# Fitting a minibinder to a charged, loop-rich site on a hydrolase

This site on an alpha/beta fold hydrolase from Silanimonas sp. mixes acidic residues, arginines and hydrophobic side chains, many of them on loops. A partner has to cover nonpolar surface while compensating any charged group it takes out of water. Our candidate is a 67-residue minibinder. The structures and binding effects described here may be plausible, but all are computed rather than measured.

Target sequence: MTATGMRRVQRAVGRGWVQGMLCEAPAPRAALLVLPPFFHEWQRSYRLFALMADALAARGISVLRFDYRGTGESSGDDADFLPSRALDDAEAMLASLRECSPAPVTLVGVRAGTLLAERLAERHGLPWCAWQGVERGDEHWSELRERDAHERNNRNRFPFLGRHRALDPATLMGHRLHPEFALELGIFQRAAEPAWRIDRAERCGPADVALPETLPGWVGQIDLQGALPLAAIAALAEAIAARMPSRPEQAA

Starting binder: MTLKEMAQKIVEYLKKKYPSKNFKVEIHYNEKGDVAHIYFYSKDGKLLIYVKLYDDGESSETIYDNL

Structure prediction before any mutation:
Amino acid sequence: MTATGMRRVQRAVGRGWVQGMLCEAPAPRAALLVLPPFFHEWQRSYRLFALMADALAARGISVLRFDYRGTGESSGDDADFLPSRALDDAEAMLASLRECSPAPVTLVGVRAGTLLAERLAERHGLPWCAWQGVERGDEHWSELRERDAHERNNRNRFPFLGRHRALDPATLMGHRLHPEFALELGIFQRAAEPAWRIDRAERCGPADVALPETLPGWVGQIDLQGALPLAAIAALAEAIAARMPSRPEQAA
Amino acid sequence: MTLKEMAQKIVEYLKKKYPSKNFKVEIHYNEKGDVAHIYFYSKDGKLLIYVKLYDDGESSETIYDNL
Repeated sequence: MTATGMRRVQRAVGRGWVQGMLCEAPAPRAALLVLPPFFHEWQRSYRLFALMADALAARGISVLRFDYRGTGESSGDDADFLPSRALDDAEAMLASLRECSPAPVTLVGVRAGTLLAERLAERHGLPWCAWQGVERGDEHWSELRERDAHERNNRNRFPFLGRHRALDPATLMGHRLHPEFALELGIFQRAAEPAWRIDRAERCGPADVALPETLPGWVGQIDLQGALPLAAIAALAEAIAARMPSRPEQAA
Repeated sequence: MTLKEMAQKIVEYLKKKYPSKNFKVEIHYNEKGDVAHIYFYSKDGKLLIYVKLYDDGESSETIYDNL
């Protein structure tokens, strides 16, 4: 059930284009641009963020989600995905969101998307928050490589495709890599603090939003296949909405 | 096994694994013919599963809803 409008947004970027999904609140008091995580983390969190967008829109917050070039429904193949290009993609989507509404925009970076959100926020003087943020690109790359190695020790999800492929530096978690991906990611480091965080309670201060314990952890899981608890998502959306800046003074 | 044969086997496998979902399936190939994009929809048109499949058998999967 949607009390809100959903529509596709597309914007030319470089020689390609970026595809987003805008979940519009009626008369929004605020807007949120979501900079997604990378690789399997994006794939395994897609449903969570789709449900979050619905819940936030019901609370007066328009939400724009999008796929970086080389991912999802945006142009290009896996090997076109690159952190520097992803930053340009987020720039394009920010412009699209601002064209849709005068409501104040907050950025949320999810995992590795935190590294991009910080840079975009600095460029535009915008508030931003970190959702289980990544602080160092080189450490995240090591984590991704270790996760890929772990996955290759499991049987192929489709048994007729065979077992175990040798480790391949040109691929990660079923994705072909741009040759410069590891180098680019490794250069990114968080230099500034977010306005607030969405994270496990033990990592939160008074300004932050703690993830409900009933929401399954997804960062370390191979699959997120269980039903997501809608009550936990609603509670989280309420907490996030309370942190969002409201629409500026009317009449301007 | 060709990319098309692999894609069809994935479709058959997932239909057999989740028979109650009665998937409507669309398979799209890139221009080079070395990637298959396999979309599994409910009868209501809701996307439930996306599989990206390369011609060497490497794949990645996105699950959009409970199965």

Each mutant is built on, and compared with, the best design so far, which I call the parent sequence. The starting binder has no reliable predicted position on the target.

## Ile10Arg

With Ile10Arg, predicted binding suffers. Position 10 lies in the binder's first helix, where a charged side chain replaces a branched hydrocarbon. Neither version docks convincingly, so there are no contacts to explain the loss. Ile10 stays.

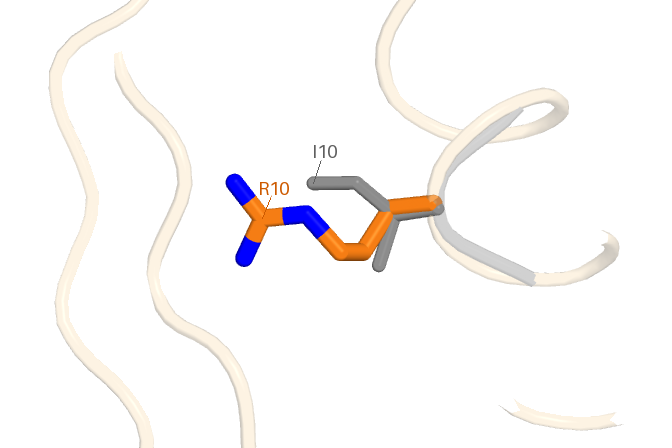
Ile10Arg, with the old binder laid onto the new pose, the old side chain gray and the new one orange; target residues, blue in close-ups, are here too distant to draw. The close-ups each come from a single predicted structure, whose polar contacts are dashed; a bond that most other predictions lack is treated as absent in the text.

## Met6Ile/Lys52Val/Ser60Thr

Met6Ile/Lys52Val/Ser60Thr likely disfavors complex formation in the model. It puts beta-branched residues into the binder's first helix and its third and fourth strands, and removes a positive charge. The placement remains uncertain and the three effects cannot be separated. The starting binder remains the parent sequence.

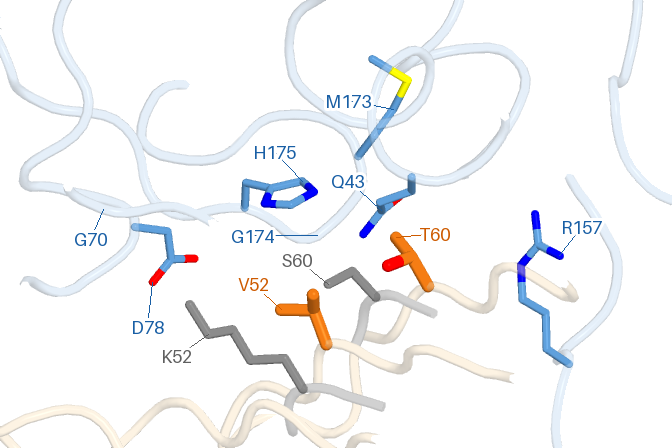
Ser60Thr and Lys52Val, with target residues including Gln43, Asp78, Arg157 and Met173.

## Val35Ser

With Val35Ser on the binder, predicted affinity increases relative to the parent sequence. The binder now takes up a well-defined position, although Ser35, on the second strand, makes no consistent contact with the target. The small polar side chain may help indirectly, but the contacts do not show how. Ser35 is carried forward.

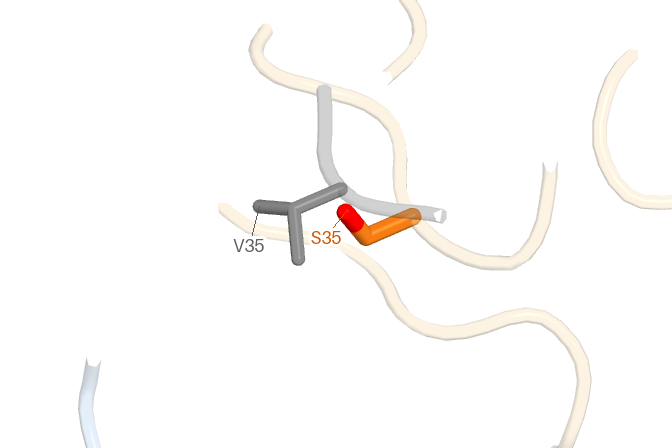
Val35Ser, with no target residue near enough to draw.

## Lys52Glu

Predicted binding by the Lys52Glu mutant trails far behind that of the parent sequence. Lys52, on the binder's third strand, lies against target Asp78 and forms a salt bridge with it. Glutamate would turn that attraction into repulsion, which plausibly explains why the mutant no longer docks reliably. Lys52 stays.

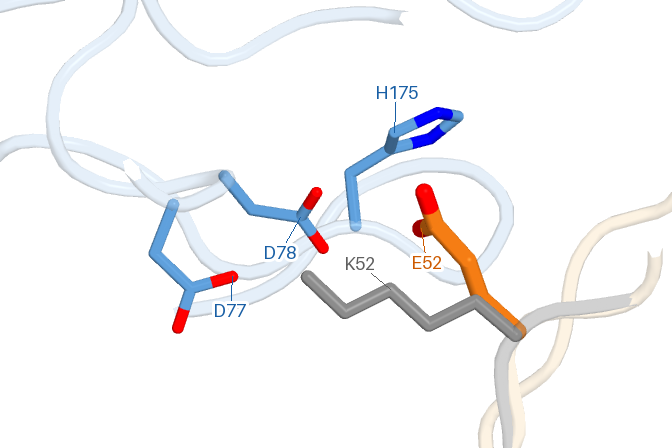
Lys52Glu laid onto the earlier design's pose, beside target Asp77, Asp78 and His175.

## Leu14Ala/Asp56Lys

With Leu14Ala/Asp56Lys, modelled binding suffers badly. In the parent sequence, helix residue Leu14 rests on target Phe158, while loop residue Asp56 pairs with target Arg176 despite sitting near target Asp168. The mutant has no dependable pose. Alanine would cover less of the ring and lysine would face a positive charge, so either could be responsible. Neither is kept.

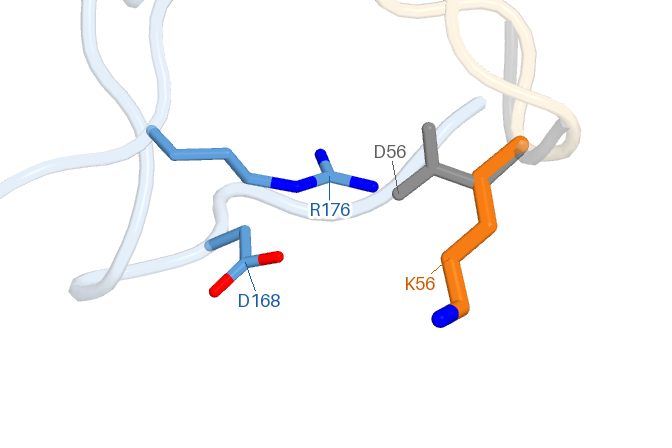
Asp56Lys laid onto the earlier design's pose, with target Asp168 and Arg176.

## His37Asn/Ser60Asp/Asn66Asp

His37Asn/Ser60Asp/Asn66Asp is predicted to favor complex formation. On the binder's second strand, His37 has no lasting partner, whereas Asn37 hydrogen bonds to target Glu73 and the backbone of Gly72. Binder His28 and Tyr39 also settle against that glutamate, and binder Lys32 reaches target Asp77. On the fourth strand, Asp60 stays engaged with target Gln43, as serine is in the parent sequence, and adds a salt bridge to target Arg44.

There are costs. Binder residue 66 gives up its hydrogen bond to target Arg47, and target Asp78 loses its bonds to binder Lys52 and Tyr54. The new polar contacts presumably outweigh these, though no single mutation can take the credit. All three are carried forward.

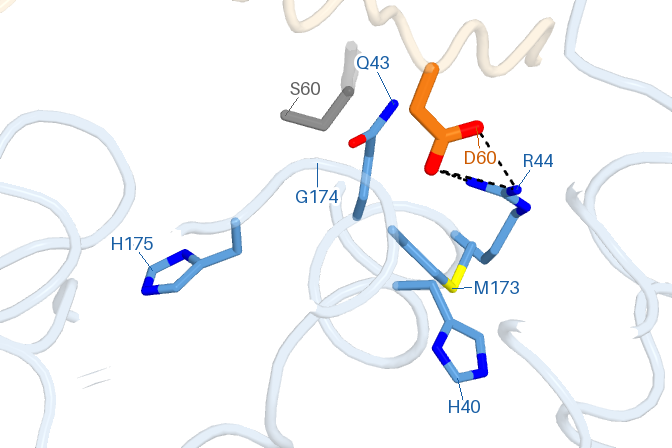
Ser60Asp, with target residues including His40, Gln43, Arg44 and Gly174.

## Glu58Asp/Asp60Gln/Ile63Leu

With Glu58Asp/Asp60Gln/Ile63Leu on the binder, computed affinity falls far below that of the parent sequence. All three sit on the fourth strand. Neutral Gln60 leaves target Gln43 and Arg44 for Met173. The shorter Asp58 still touches target His164 but loses the hydrogen bond to it, and Leu63 loses a marginal contact with target Asp223. The missing Arg44 salt bridge is a reasonable suspect, and the return of binder Lys52 to target Asp78 does not compensate. The set is dropped.

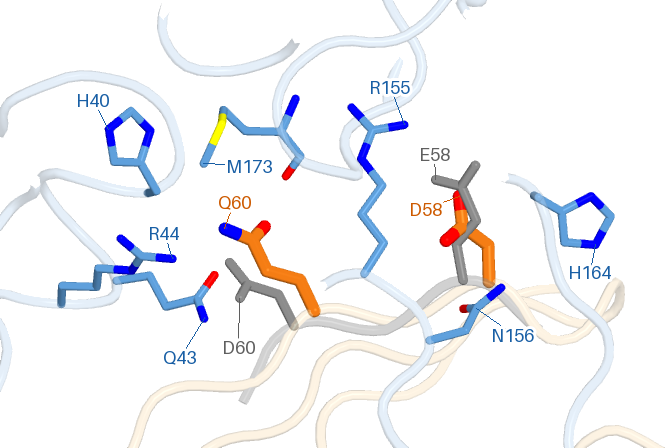
Asp60Gln and Glu58Asp, with target residues including Gln43, Arg44, His164 and Met173.

## Lys9Leu/Leu53Tyr

Modelled binding by Lys9Leu/Leu53Tyr falls far short of the parent sequence's. Binder Lys9 lies against target Phe160, and Leu53, on the third strand, only grazes target Leu161. The mutant cannot be placed with confidence. Lysine's long, flexible chain may suit the ring better than leucine does, or tyrosine may be too bulky at 53. Both original residues stay.

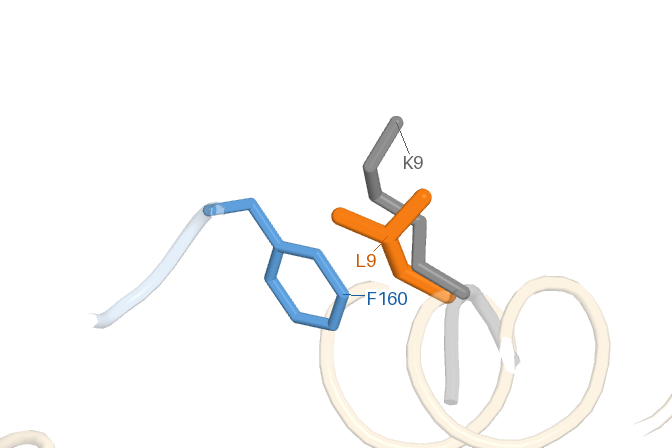
Lys9Leu beside target Phe160.

## Ile10Leu/Tyr13Arg/Asp56Glu

With Ile10Leu/Tyr13Arg/Asp56Glu, predicted binding suffers severely. Binder Ile10 and Tyr13 together cover the hydrophobic target loop of Phe158, Pro159, Phe160 and Leu161, while binder Asp56 pairs with target Arg176. The defined pose disappears in the mutant. Trading an aromatic ring for a charge against that loop looks the most damaging, although the two conservative changes may contribute. None is retained.

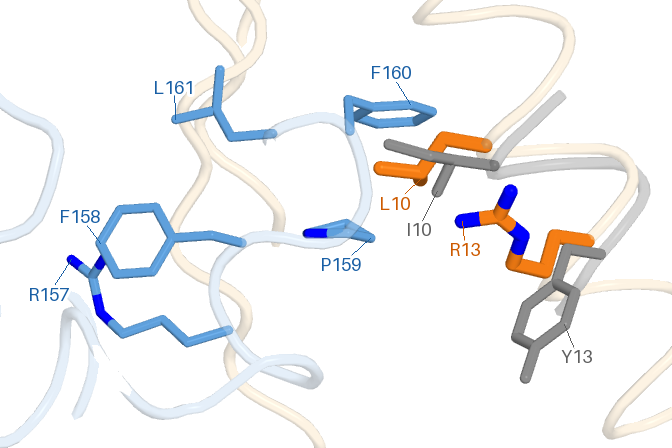
Tyr13Arg and Ile10Leu, with the target stretch from Arg157 to Leu161.

## Leu47Gln

Leu47Gln is expected to disfavor complex formation. Leu47, in a binder loop, sits against target Tyr46; glutamine loses that packing and makes a backbone hydrogen bond to target Arg47. Contacts appear at target Asp77 and Asp78, but binder Asp60 and Thr62 lose hydrogen bonds to target Gln43. I infer that the tyrosine ring is better served by a nonpolar neighbor. Leu47 stays.

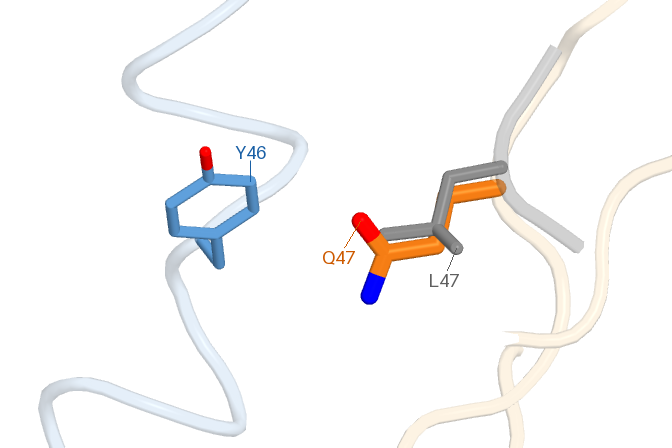
Leu47Gln beside target Tyr46.

## Glu31Arg/Lys32Tyr/Tyr64Ile

With Glu31Arg/Lys32Tyr/Tyr64Ile on the binder, predicted affinity drops steeply. Of these loop residues, Glu31 only brushes target Gly76, Lys32 lies against target Asp77, and Tyr64 both leans on target Arg47 and hydrogen bonds to the target backbone at Gln43. The mutant finds no convincing pose. Losing the ring and hydroxyl at 64, or the positive charge at 32, could account for this. The parent sequence stands.

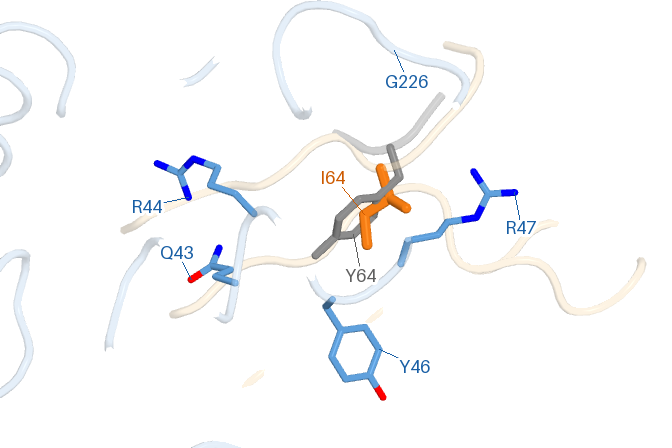
Tyr64Ile laid onto the earlier design's pose, with target residues including Gln43, Tyr46 and Arg47.

## Glu31Ala/Glu58Asp/Asp66Leu

Computed binding by Glu31Ala/Glu58Asp/Asp66Leu trails that of the parent sequence by a wide margin. Binder position 31 remains peripheral, and Leu66 loses a light touch on target Gly226 and Ala227. Shortening binder Glu58 exchanges its contacts with target His164 and Gly174 for packing on Arg165. Asp58 again appears in a poor mutant, suggesting that reach matters here, though it is not tested alone. These mutations are discarded.

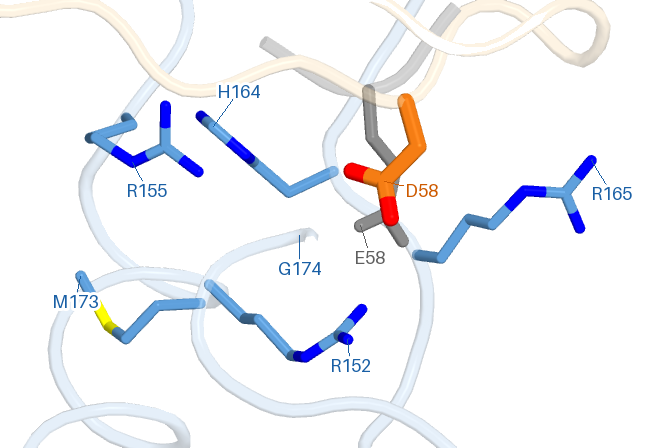
Glu58Asp, with target residues including His164, Arg165 and Gly174.

## Glu31Tyr/Asp65Ser

With Glu31Tyr/Asp65Ser, modelled binding suffers greatly. Binder Tyr31 finds no stable partner, while Ser65 engages target Gly226 and Ala227 more closely than aspartate does, hydrogen bonding to the glycine backbone. Binder Glu58 loses its packing on target Gly174. These contacts hardly explain so large a loss, though removing two negative charges may matter. Neither mutation is kept.

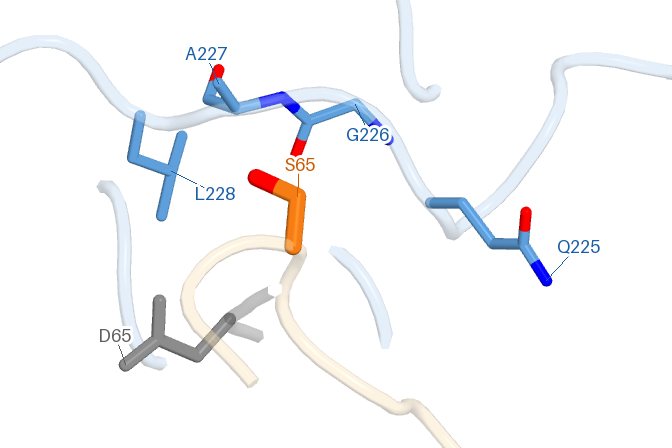
Asp65Ser, with the target loop from Gln225 to Leu228.

## Glu31Asp/Ser59Ala

Glu31Asp/Ser59Ala likely favors complex formation, according to the prediction. Binder Asp31 keeps the negative charge without a persistent target contact. Ala59, on the fourth strand, meets target Phe158 as serine does, and a methyl group may suit that ring better than a hydroxyl.

Elsewhere, binder Lys32 gains a salt bridge to target Asp77. Against that, binder Asp34 approaches the like charge of target Asp78, binder Asp56 loses its bridge to target Arg176, and binder Glu58 no longer rests on target His164. The benefit could come from either mutation, and both are carried forward.

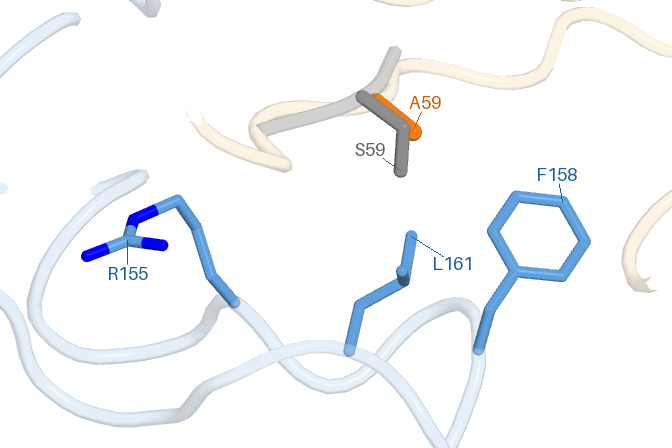
Ser59Ala, with target Arg155, Phe158 and Leu161.

## His28Lys/Asp56Leu

With His28Lys/Asp56Leu on the binder, expected affinity decreases sharply relative to the parent sequence. His28, on the first strand, lies against target Glu73 and hydrogen bonds to it. Lysine scarcely touches that glutamate despite its complementary charge, so geometry may count for more than charge here. Binder position 56 makes only glancing contacts before and after, and the bridge from binder Lys32 to target Asp77 is lost. The pair is dropped.

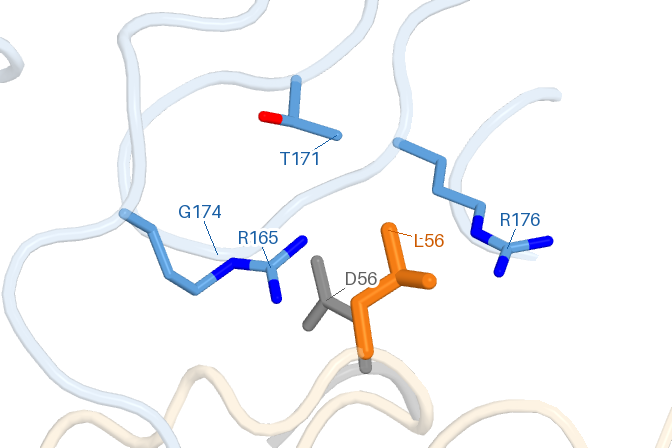
Asp56Leu, with target Arg165, Thr171, Gly174 and Arg176.

## Met6Lys/Ile10Val/Asp56Leu

Predicted binding by Met6Lys/Ile10Val/Asp56Leu trails that of the parent sequence. In the binder's helix, Lys6 still meets target Leu161, and Val10 still meets target Phe158 and Phe160. Leu56 now rests on target Thr171 and Arg176. Further away, binder Leu47 leaves target Tyr46, and binder Tyr50 and Asp60 lose backbone hydrogen bonds to target Gln43, which instead contacts binder Lys52 and Tyr54. This suggests a less favorable seating, and the parent sequence is retained.

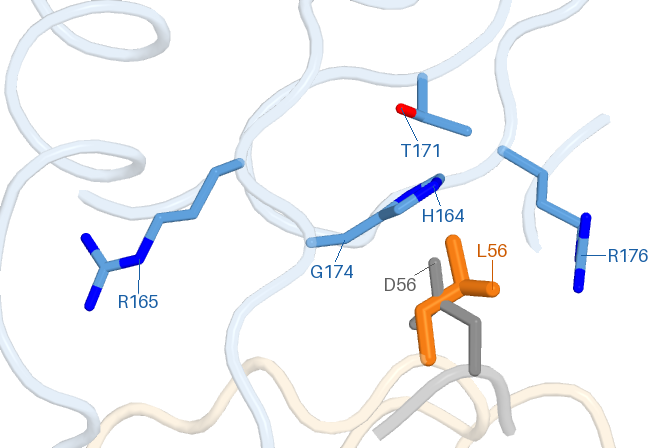
Asp56Leu, with target His164, Arg165, Thr171, Gly174 and Arg176.

## The resulting design and what the site asks for

The best design carries Glu31Asp/Val35Ser/His37Asn/Ser59Ala/Ser60Asp/Asn66Asp. Its interface is confidently modelled, and its predicted binding is far better than the starting binder's.

Final binder: MTLKEMAQKIVEYLKKKYPSKNFKVEIHYNDKGDSANIYFYSKDGKLLIYVKLYDDGEADETIYDDL

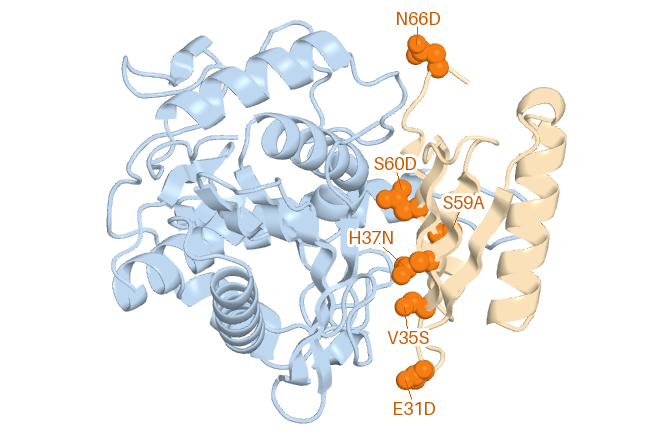
The whole final complex, with the target pale blue, the binder pale orange and side chains that differ from the start as orange spheres.

The predictions favor nonpolar cover for the target loop from Phe158 to Leu161, supplied by binder Met6, Ile10, Tyr13, Leu14, Val51, Ala59 and the long side chain of Lys9. They also favor leucine at binder position 47 against target Tyr46, and a small polar serine at 35, which in the final complex hydrogen bonds to target Asp78.

Around these, the preferred design matches polar groups closely. Binder His28, Asn37 and Tyr39 hydrogen bond to target Glu73, and binder Lys32 pairs with target Asp77. An aspartate at binder position 60 meets target Arg44 and Arg157, while a glutamate at 58 reaches target Arg165. Binder Tyr50, Thr62 and Tyr64 hold target Gln43, and the binder's tail bonds to the target backbone between Leu224 and Ala227.

The clearest things to avoid, because each is tested alone, are glutamate at binder position 52, arginine at 10 and glutamine at 47. With less certainty, the predictions also argue against shortening Glu58, neutralizing Asp60, or replacing Tyr13, His28, Asp56 or Tyr64 on the binder.